Editing a helical minibinder against a Citrus kinase domain

The target was a serine-threonine/tyrosine-protein kinase catalytic domain-containing protein from Citrus, and the sequence used may represent just one domain of it.

Target sequence: MTGDVYSFGILLLEMFTRRRPTDNMFNDGLTLHGYAKMALPQKVMEIVDPSLLLDHENERIRIEECLVAVVRTGVFCSMESPSERIQMTDVVAKLCAAREIFTGRSI

Starting design, an 85-residue minibinder: MSERKKREVLEALRRYFPEPEVVDRLGREIAASPSPEEVLEAILEVLRSELRRALAAPPPDRESLFDLAVRIAKGFYVAQDLLEQ

A model of the two together, with the target as the first chain:
């Protein structure tokens, strides 16, 4: 059921960018997957929902690490080749780890 | 695909998405799905619809969005695992 991991990956990218895969900006070969992949890792803060980037300057490094991890997970779920896609067990582990970093807890 | 397996999947999902409206929709869409692949597609479509509704309202804070992402991933994984048994 490799197509279900792909669909989950696209959902995850939609969650954190607030861009639907059908957004008008995605045309002429540009997809939500490609948009996110091109942003990794240095430009992730430019593509995520601006409301996630808040006014807590002393937390910015942690927030950026978490957002990069989530976007990377979504990209690896949605790789064009099914054999390159991570499995849902890895997805759960990576998202839980990102959640722990976000809350300031050690992994 | 057996009705018992469909009930097991729905009960597992109730742990992660306990809202009555979501449970009712999951139940209807799962019941209408003849194969494991279509059950997983139906689950994702229900969850995508709920996500889009949540994003149209005042958006959740960062902590709530990460919690939702983890809940969706865990719920989907448990459903996938049950359907592969």
């Amino acid at each position: 059921m490799t197509g279900d991991v792909y669909s989950f990956g696209i959902l995850l990218l939609e969650m954190f960018t607030r861009r639907r895969p059908t957004d008008n900006m995605f045309n002429d070969g540009l997809t939500l997957h490609g948009y996110a992949k091109m942003a990794l890792p240095q430009k992730v803060m430019e593509i995520v929902d601006p409301s996630l980037l808040l006014d807590h300057e002393n937390e910015r490094i942690r927030i950026e690490e978490c957002l990069v991890a989530v976007v990377r997970t979504g990209v690896f779920c949605s790789m064009e080749s099914p054999s390159e896609r991570i499995q849902m067990t890895d997805v759960v582990a990576k998202l839980c780890a990102a959640r722990e970093i976000f809350t300031g807890r050690s992994i | 695909m057996s009705e018992r397996k469909k009930r097991e999947v729905l009960e597992a999902l109730r742990r992660y998405f306990p809202e009555p409206e979501v449970v009712d929709r999951l139940g209807r869409e799962i019941a209408a799905s003849p194969s494991p692949e279509e059950v997983l597609e139906a689950i994702l479509e229900v969850l995508r619809s709920e996500l889009r509704r949540a994003l149209a309202a005042p958006p959740p804070d960062r902590e709530s969005l990460f919690d939702l992402a983890v809940r969706i991933a865990k719920g989907f994984y448990v459903a996938q695992d049950l359907l592969e048994q």

The site was a largely helical surface. Its hydrophobic residues included the target's Phe8, Leu11, Met15, Phe16, Met88, Val92, Leu95 and Phe102, interspersed with the charged Asp4, Glu14, Arg20 and Arg99. The binder met it with its third and fourth helices.

All structures and effects on binding described here were computed, not measured. Each round edited the working design, meaning the best one so far, and was compared with it.

Round 1. The edit L40W was read as a probable loss in predicted affinity. In the binder's third helix, Leu40 had rested against the target's Met1 and Asp4. Tryptophan kept only Met1, and the binder's Leu44, Phe76 and Tyr77 each lost a partner, although Phe76 picked up the target's Phe8. The bulky ring may have shifted the neighbouring packing. Leucine stayed.

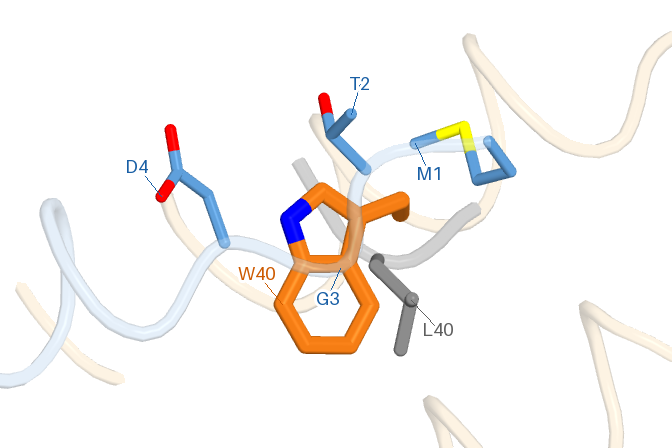
L40W beside the target's Met1 and Asp4, with the old side chain gray, the new one orange and target residues blue. The close-ups each come from a single predicted structure, whose polar contacts are dashed; the text follows the consensus of the predictions, so the two can differ.

Round 2. Together, L44M, R52E and E63M brought a steep decline in computed affinity and were discarded. Methionine at binder position 44 held the target's Phe8 but lost Ser7. Reversing the charge at 52 traded a salt bridge to the target's Glu14 for one to Arg20, leaving the new glutamate near Glu14's like charge. Methionine at 63 added the target's Arg99 and Thr103 to Phe102, while the binder's Gln80 lost its hydrogen bond to the target's Asp4. No single edit could be blamed.

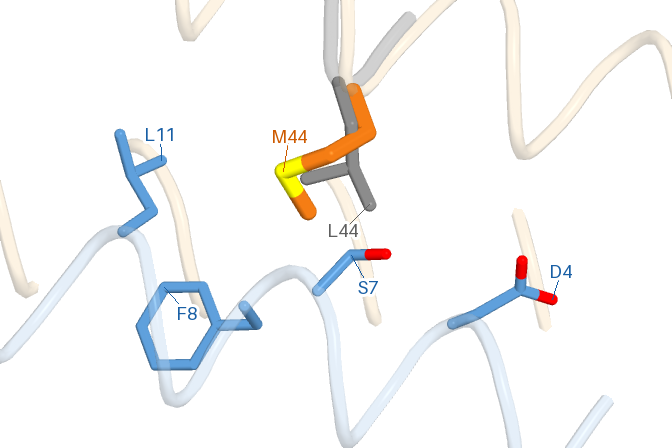
L44M with the target's Asp4, Ser7, Phe8 and Leu11.

Round 3. With A73L, the binder was expected to bind far less tightly. Ala73, in its fourth helix, had sat against the target's Phe8. The leucine variant could not be placed on the target with confidence, so its contacts were unknown. A plausible inference was that alanine's lone methyl group allowed a close approach that leucine obstructed. Alanine was retained.

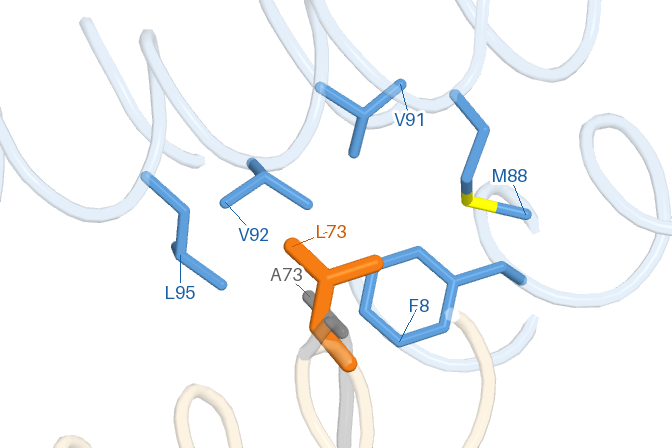
A73L among the target's Phe8, Met88, Val91, Val92 and Leu95.

Round 4. The edit L44N hurt predicted binding badly and was dropped. The binder's Leu44 had covered the target's Ser7 and Phe8, whereas asparagine only grazed Ser7. The binder's Ala69, Ile72 and Tyr77 also lost contacts, though Phe76 gained one with Phe8. A short polar amide was probably a poor substitute for a hydrocarbon beside an aromatic ring.

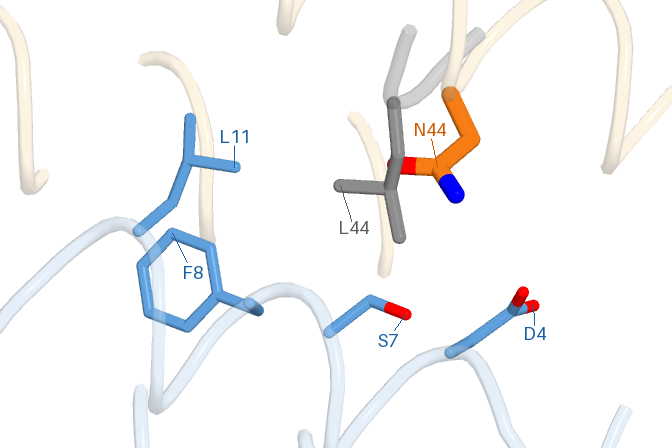
L44N with the target's Asp4, Ser7, Phe8 and Leu11.

Round 5. For Y77Q, the prediction was no real difference. The binder's Tyr77, in the fourth helix, had lain against the target's Met88, Thr89 and Val92. Glutamine still touched Met88 and Val92 and made a hydrogen bond to Thr89. The ring thus seemed dispensable, but the new bond brought no net benefit, and tyrosine remained.

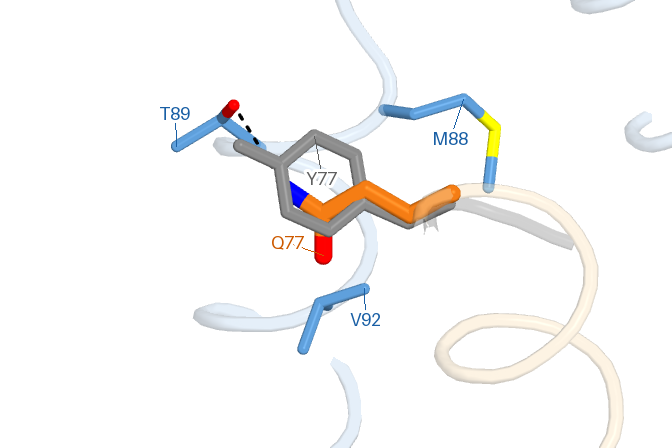
Y77Q beside the target's Met88, Thr89 and Val92.

Round 6. Modelled affinity for R48V fell far below that of the working design. At binder position 48, both arginine and valine touched the target's Leu11, and the only contact lost was the hydrogen bond from the binder's Gln80 to the target's Asp4. That hardly explained so large an effect, although valine is shorter, uncharged and less suited to helices. Arginine stayed.

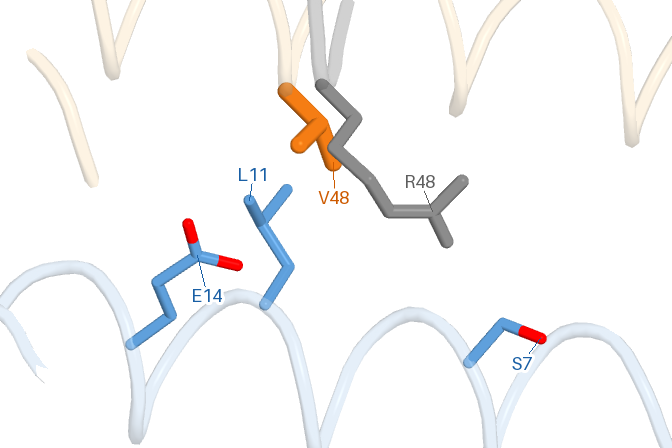
R48V with the target's Ser7, Leu11 and Glu14.

Round 7. The E63W variant was expected to bind less tightly and was set aside. The binder's Glu63 had touched the target's Phe102, and tryptophan extended this to Thr103. Elsewhere, however, the binder's Leu44, Tyr77 and Gln80 lost their links to the target's Phe8, Val92 and Asp4, respectively. Extra local contact apparently came at the expense of the wider fit.

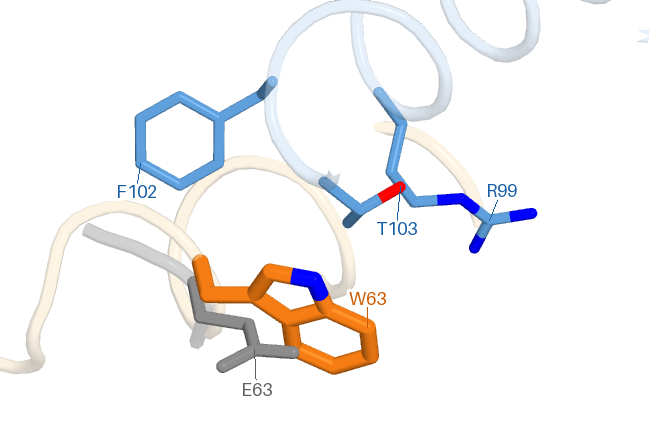
E63W near the target's Arg99, Phe102 and Thr103.

Round 8. The edit A73V severely weakened predicted binding. As with leucine, no reliable bound arrangement emerged to compare with the binder's Ala73 resting on the target's Phe8. Even this modest enlargement was poorly tolerated, strengthening the inference that space here was tight. Alanine was kept.

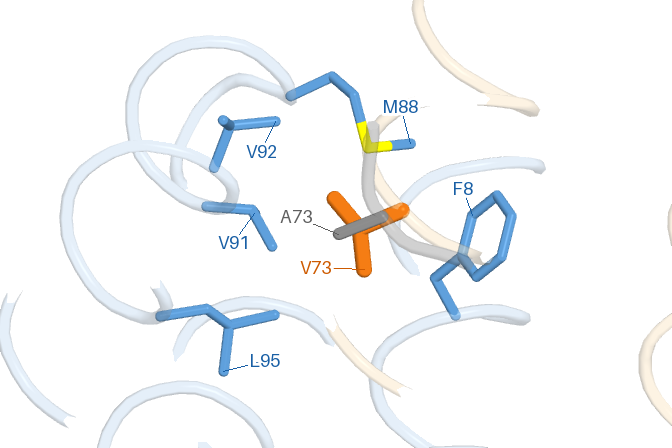
A73V among the target's Phe8, Met88, Val91, Val92 and Leu95.

Round 9. The reading for K74L was a likely loss in computed affinity. Lysine and leucine at binder position 74 both lay against the target's Val92, so the contacts did not account for the difference. A long side chain with a water-friendly tip may have suited the spot better than a purely hydrophobic one. Lysine remained.

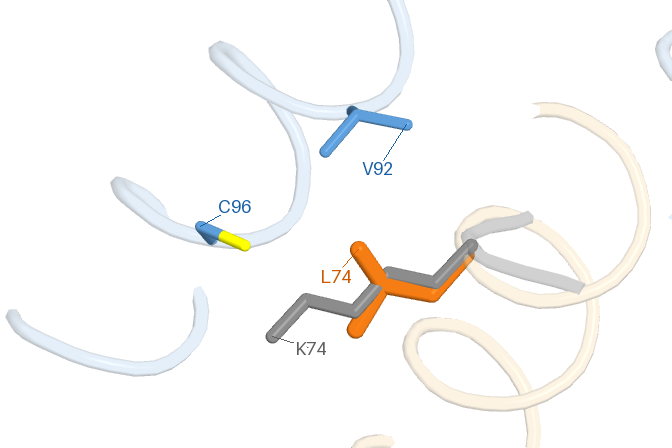
K74L beside the target's Val92 and Cys96.

Round 10. Y77L left predicted affinity about level with the working design. Leucine at binder position 77 met the same target residues as tyrosine: Met88, Thr89 and Val92. An aliphatic side chain could apparently stand in for the ring, but it offered no advantage and was not adopted.

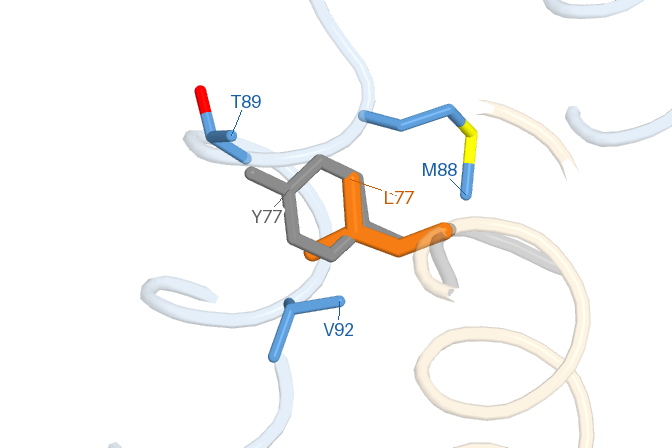
Y77L beside the target's Met88, Thr89 and Val92.

Round 11. With Y77K, the binder was expected to bind more tightly, and the edit entered the working design. The binder's Lys77 touched the target's Met88, Thr89 and Val92, just as tyrosine had, so no new partner explained the gain. Lysine can lay its methylene chain across a nonpolar patch while keeping its charge in water, a combination that tyrosine, glutamine and leucine lacked.

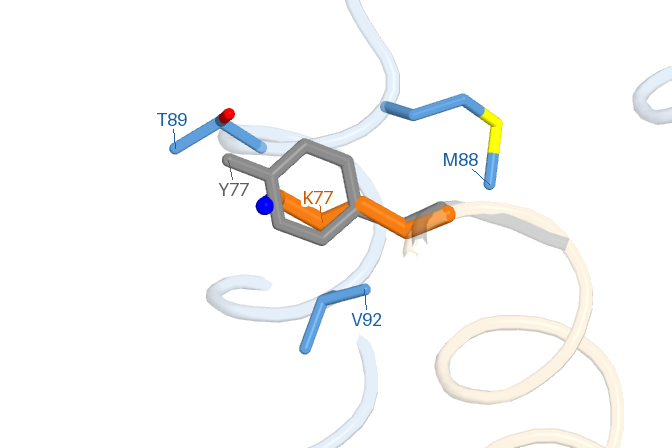
Y77K beside the target's Met88, Thr89 and Val92.

Round 12. V70W did major harm to modelled binding and was rejected. The binder's Val70 had nestled against the target's Leu95, Cys96 and Arg99. Tryptophan reached the same residues, but the binder's Phe66 came away from Arg99, and its Lys74 from both Val92 and Arg99. The large ring probably wedged the fourth helix away from the surface.

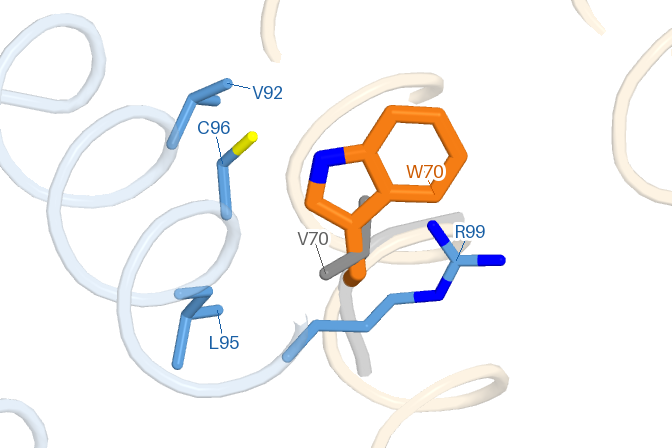
V70W against the target's Val92, Leu95, Cys96 and Arg99.

Round 13. The combination of P36F, A73F and F76A was read as a large loss in predicted affinity. Phenylalanine at binder position 36 settled on the target's Met1, which proline had only brushed. At 73 it reached beyond the target's Phe8 to Leu12, Met88, Val91 and Leu95. Alanine at 76 touched Phe8 but gave up Asp4 and Met88, and the binder's Leu65 and Gln80 lost packing too. The result fitted a preference for a small residue at 73, without isolating it. None of these edits was kept.

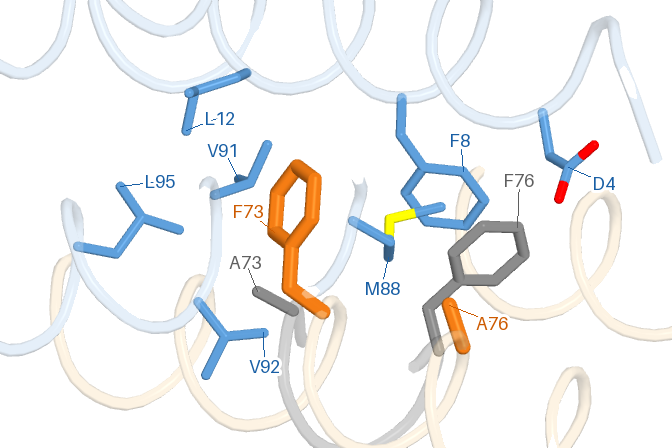
A73F and F76A with target residues including Asp4, Phe8, Leu12, Met88 and Leu95.

Round 14. K77F produced a decline in computed affinity. Phenylalanine at binder position 77 kept the target's Met88 and Thr89 but lost Val92. Both aromatic residues tried here had now fared worse than lysine, consistent with a benefit from a flexible chain ending in a charge. Lysine stayed.

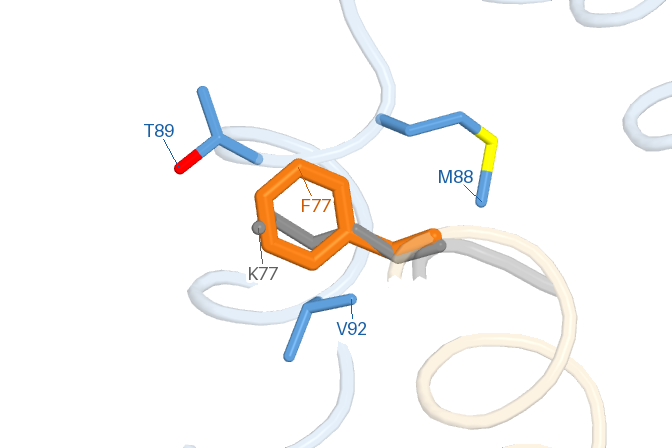
K77F beside the target's Met88, Thr89 and Val92.

Round 15. The I72F variant was expected to bind more tightly and became the working design. Going into this round, the binder's Ile72 touched only the target's Phe8, whereas phenylalanine spanned Phe8, Leu11 and Met15. The binder's Leu51 also gained contact with the target's Glu14, and its Ala73 with Val92. The ring probably filled spare room on this hydrophobic patch without displacing its neighbours.

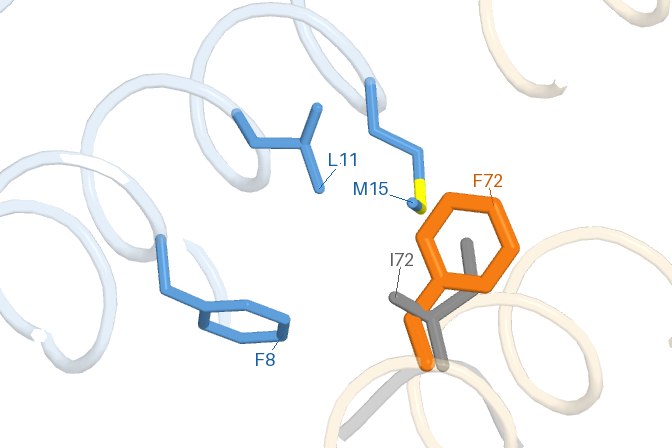
I72F against the target's Phe8, Leu11 and Met15.

Round 16. Made together, L51Y, S64E and F66M helped predicted binding, and all were carried forward. Tyrosine at binder position 51 gave up the target's Leu11, kept Glu14 and Met15, and added a hydrogen bond to the Met15 backbone. Neither serine nor glutamate at 64 touched the target consistently. Methionine at 66 kept the target's Phe16, Val70, Arg99 and Phe102, exchanging Cys66 and Leu67 for Leu95. Elsewhere, the binder's Leu44 regained the target's Ser7, its Leu55 lost a backbone hydrogen bond to Arg18, and its Glu63 left Phe102. The new hydrogen bond or methionine's flexibility may have contributed, but neither was tested alone.

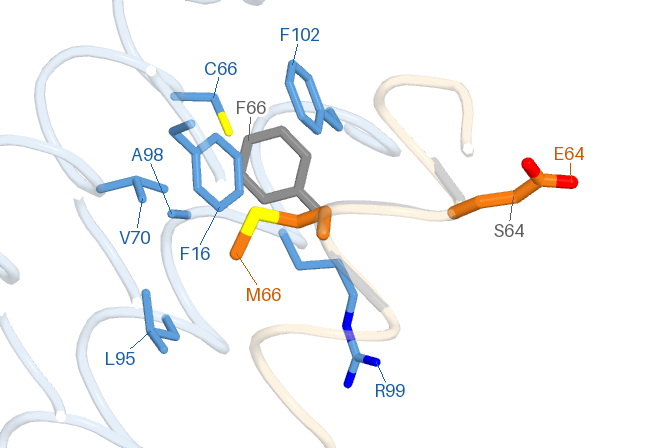
F66M and S64E, with target residues including Phe16, Val70, Leu95, Arg99 and Phe102.

Round 17. K74R probably made no real difference to computed affinity. Like lysine, arginine at binder position 74 lay on the target's Val92 and near the like charge of Arg99, while the binder's Leu40 lost contact with the target's Met1. The two long, basic side chains appeared interchangeable, and lysine was retained.

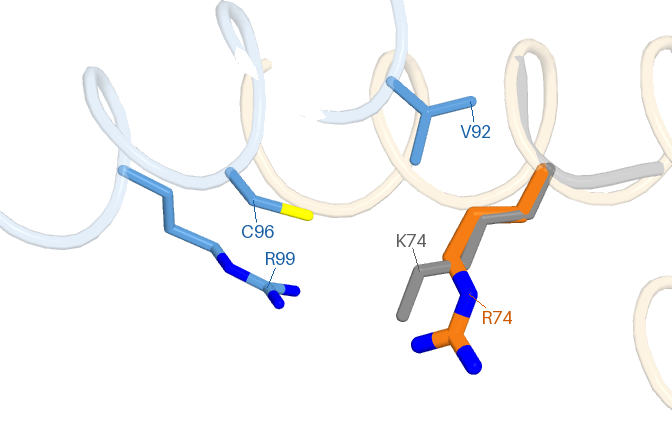
K74R near the target's Val92, Cys96 and Arg99.

The best design overall came from round 16 and carried L51Y, S64E, F66M, I72F and Y77K. It was predicted to bind far better than the starting design, with a confidently modelled interface.

Final design: MSERKKREVLEALRRYFPEPEVVDRLGREIAASPSPEEVLEAILEVLRSEYRRALAAPPPDREELMDLAVRFAKGFKVAQDLLEQ

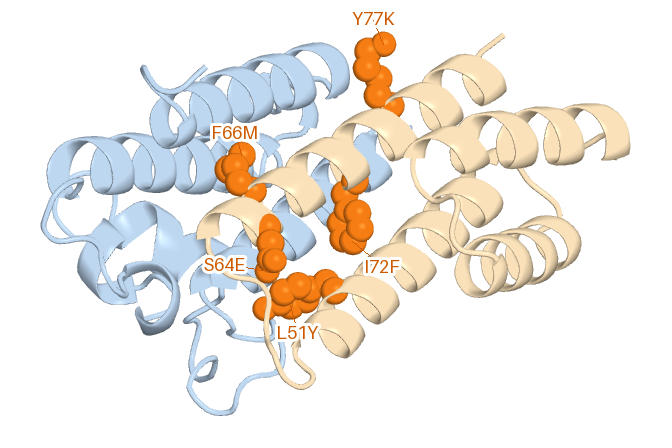
The whole final complex, with the target pale blue, the binder pale orange and side chains that differ from the start as orange spheres.

The predictions favored a closely fitted hydrophobic core. The target's Phe8, Leu11 and Met15 suited an aromatic ring at binder position 72, alongside leucine at 44 and alanine at 73. A compact valine at binder position 70 suited the target's Leu95 and Cys96. Leucine at 40 and Phe76 covered the region around the target's Asp4, while the binder's Leu65 and Ala69 met the target's Phe16. Tyrosine at 51, glutamate at 64 and methionine at 66 were favored only as a set.

Around that core, the predictions favored long, basic side chains on the binder: arginine at 48, lysine or arginine at 74, and lysine at 77. The final model also linked the binder's Arg52 to the target's Glu14, Asp67 to Arg99, Gln80 to Asp4, and Arg62 to the backbone of the target loop around Leu54, though none of those binder residues was edited alone.

The changes to avoid, by these predictions, were enlarging binder position 73, placing tryptophan at 40, 63 or 70, putting a short polar residue at 44, and replacing the basic residues at 48, 74 or 77 with hydrophobic ones. Added bulk was favored at 72, where the target appeared to have room for it.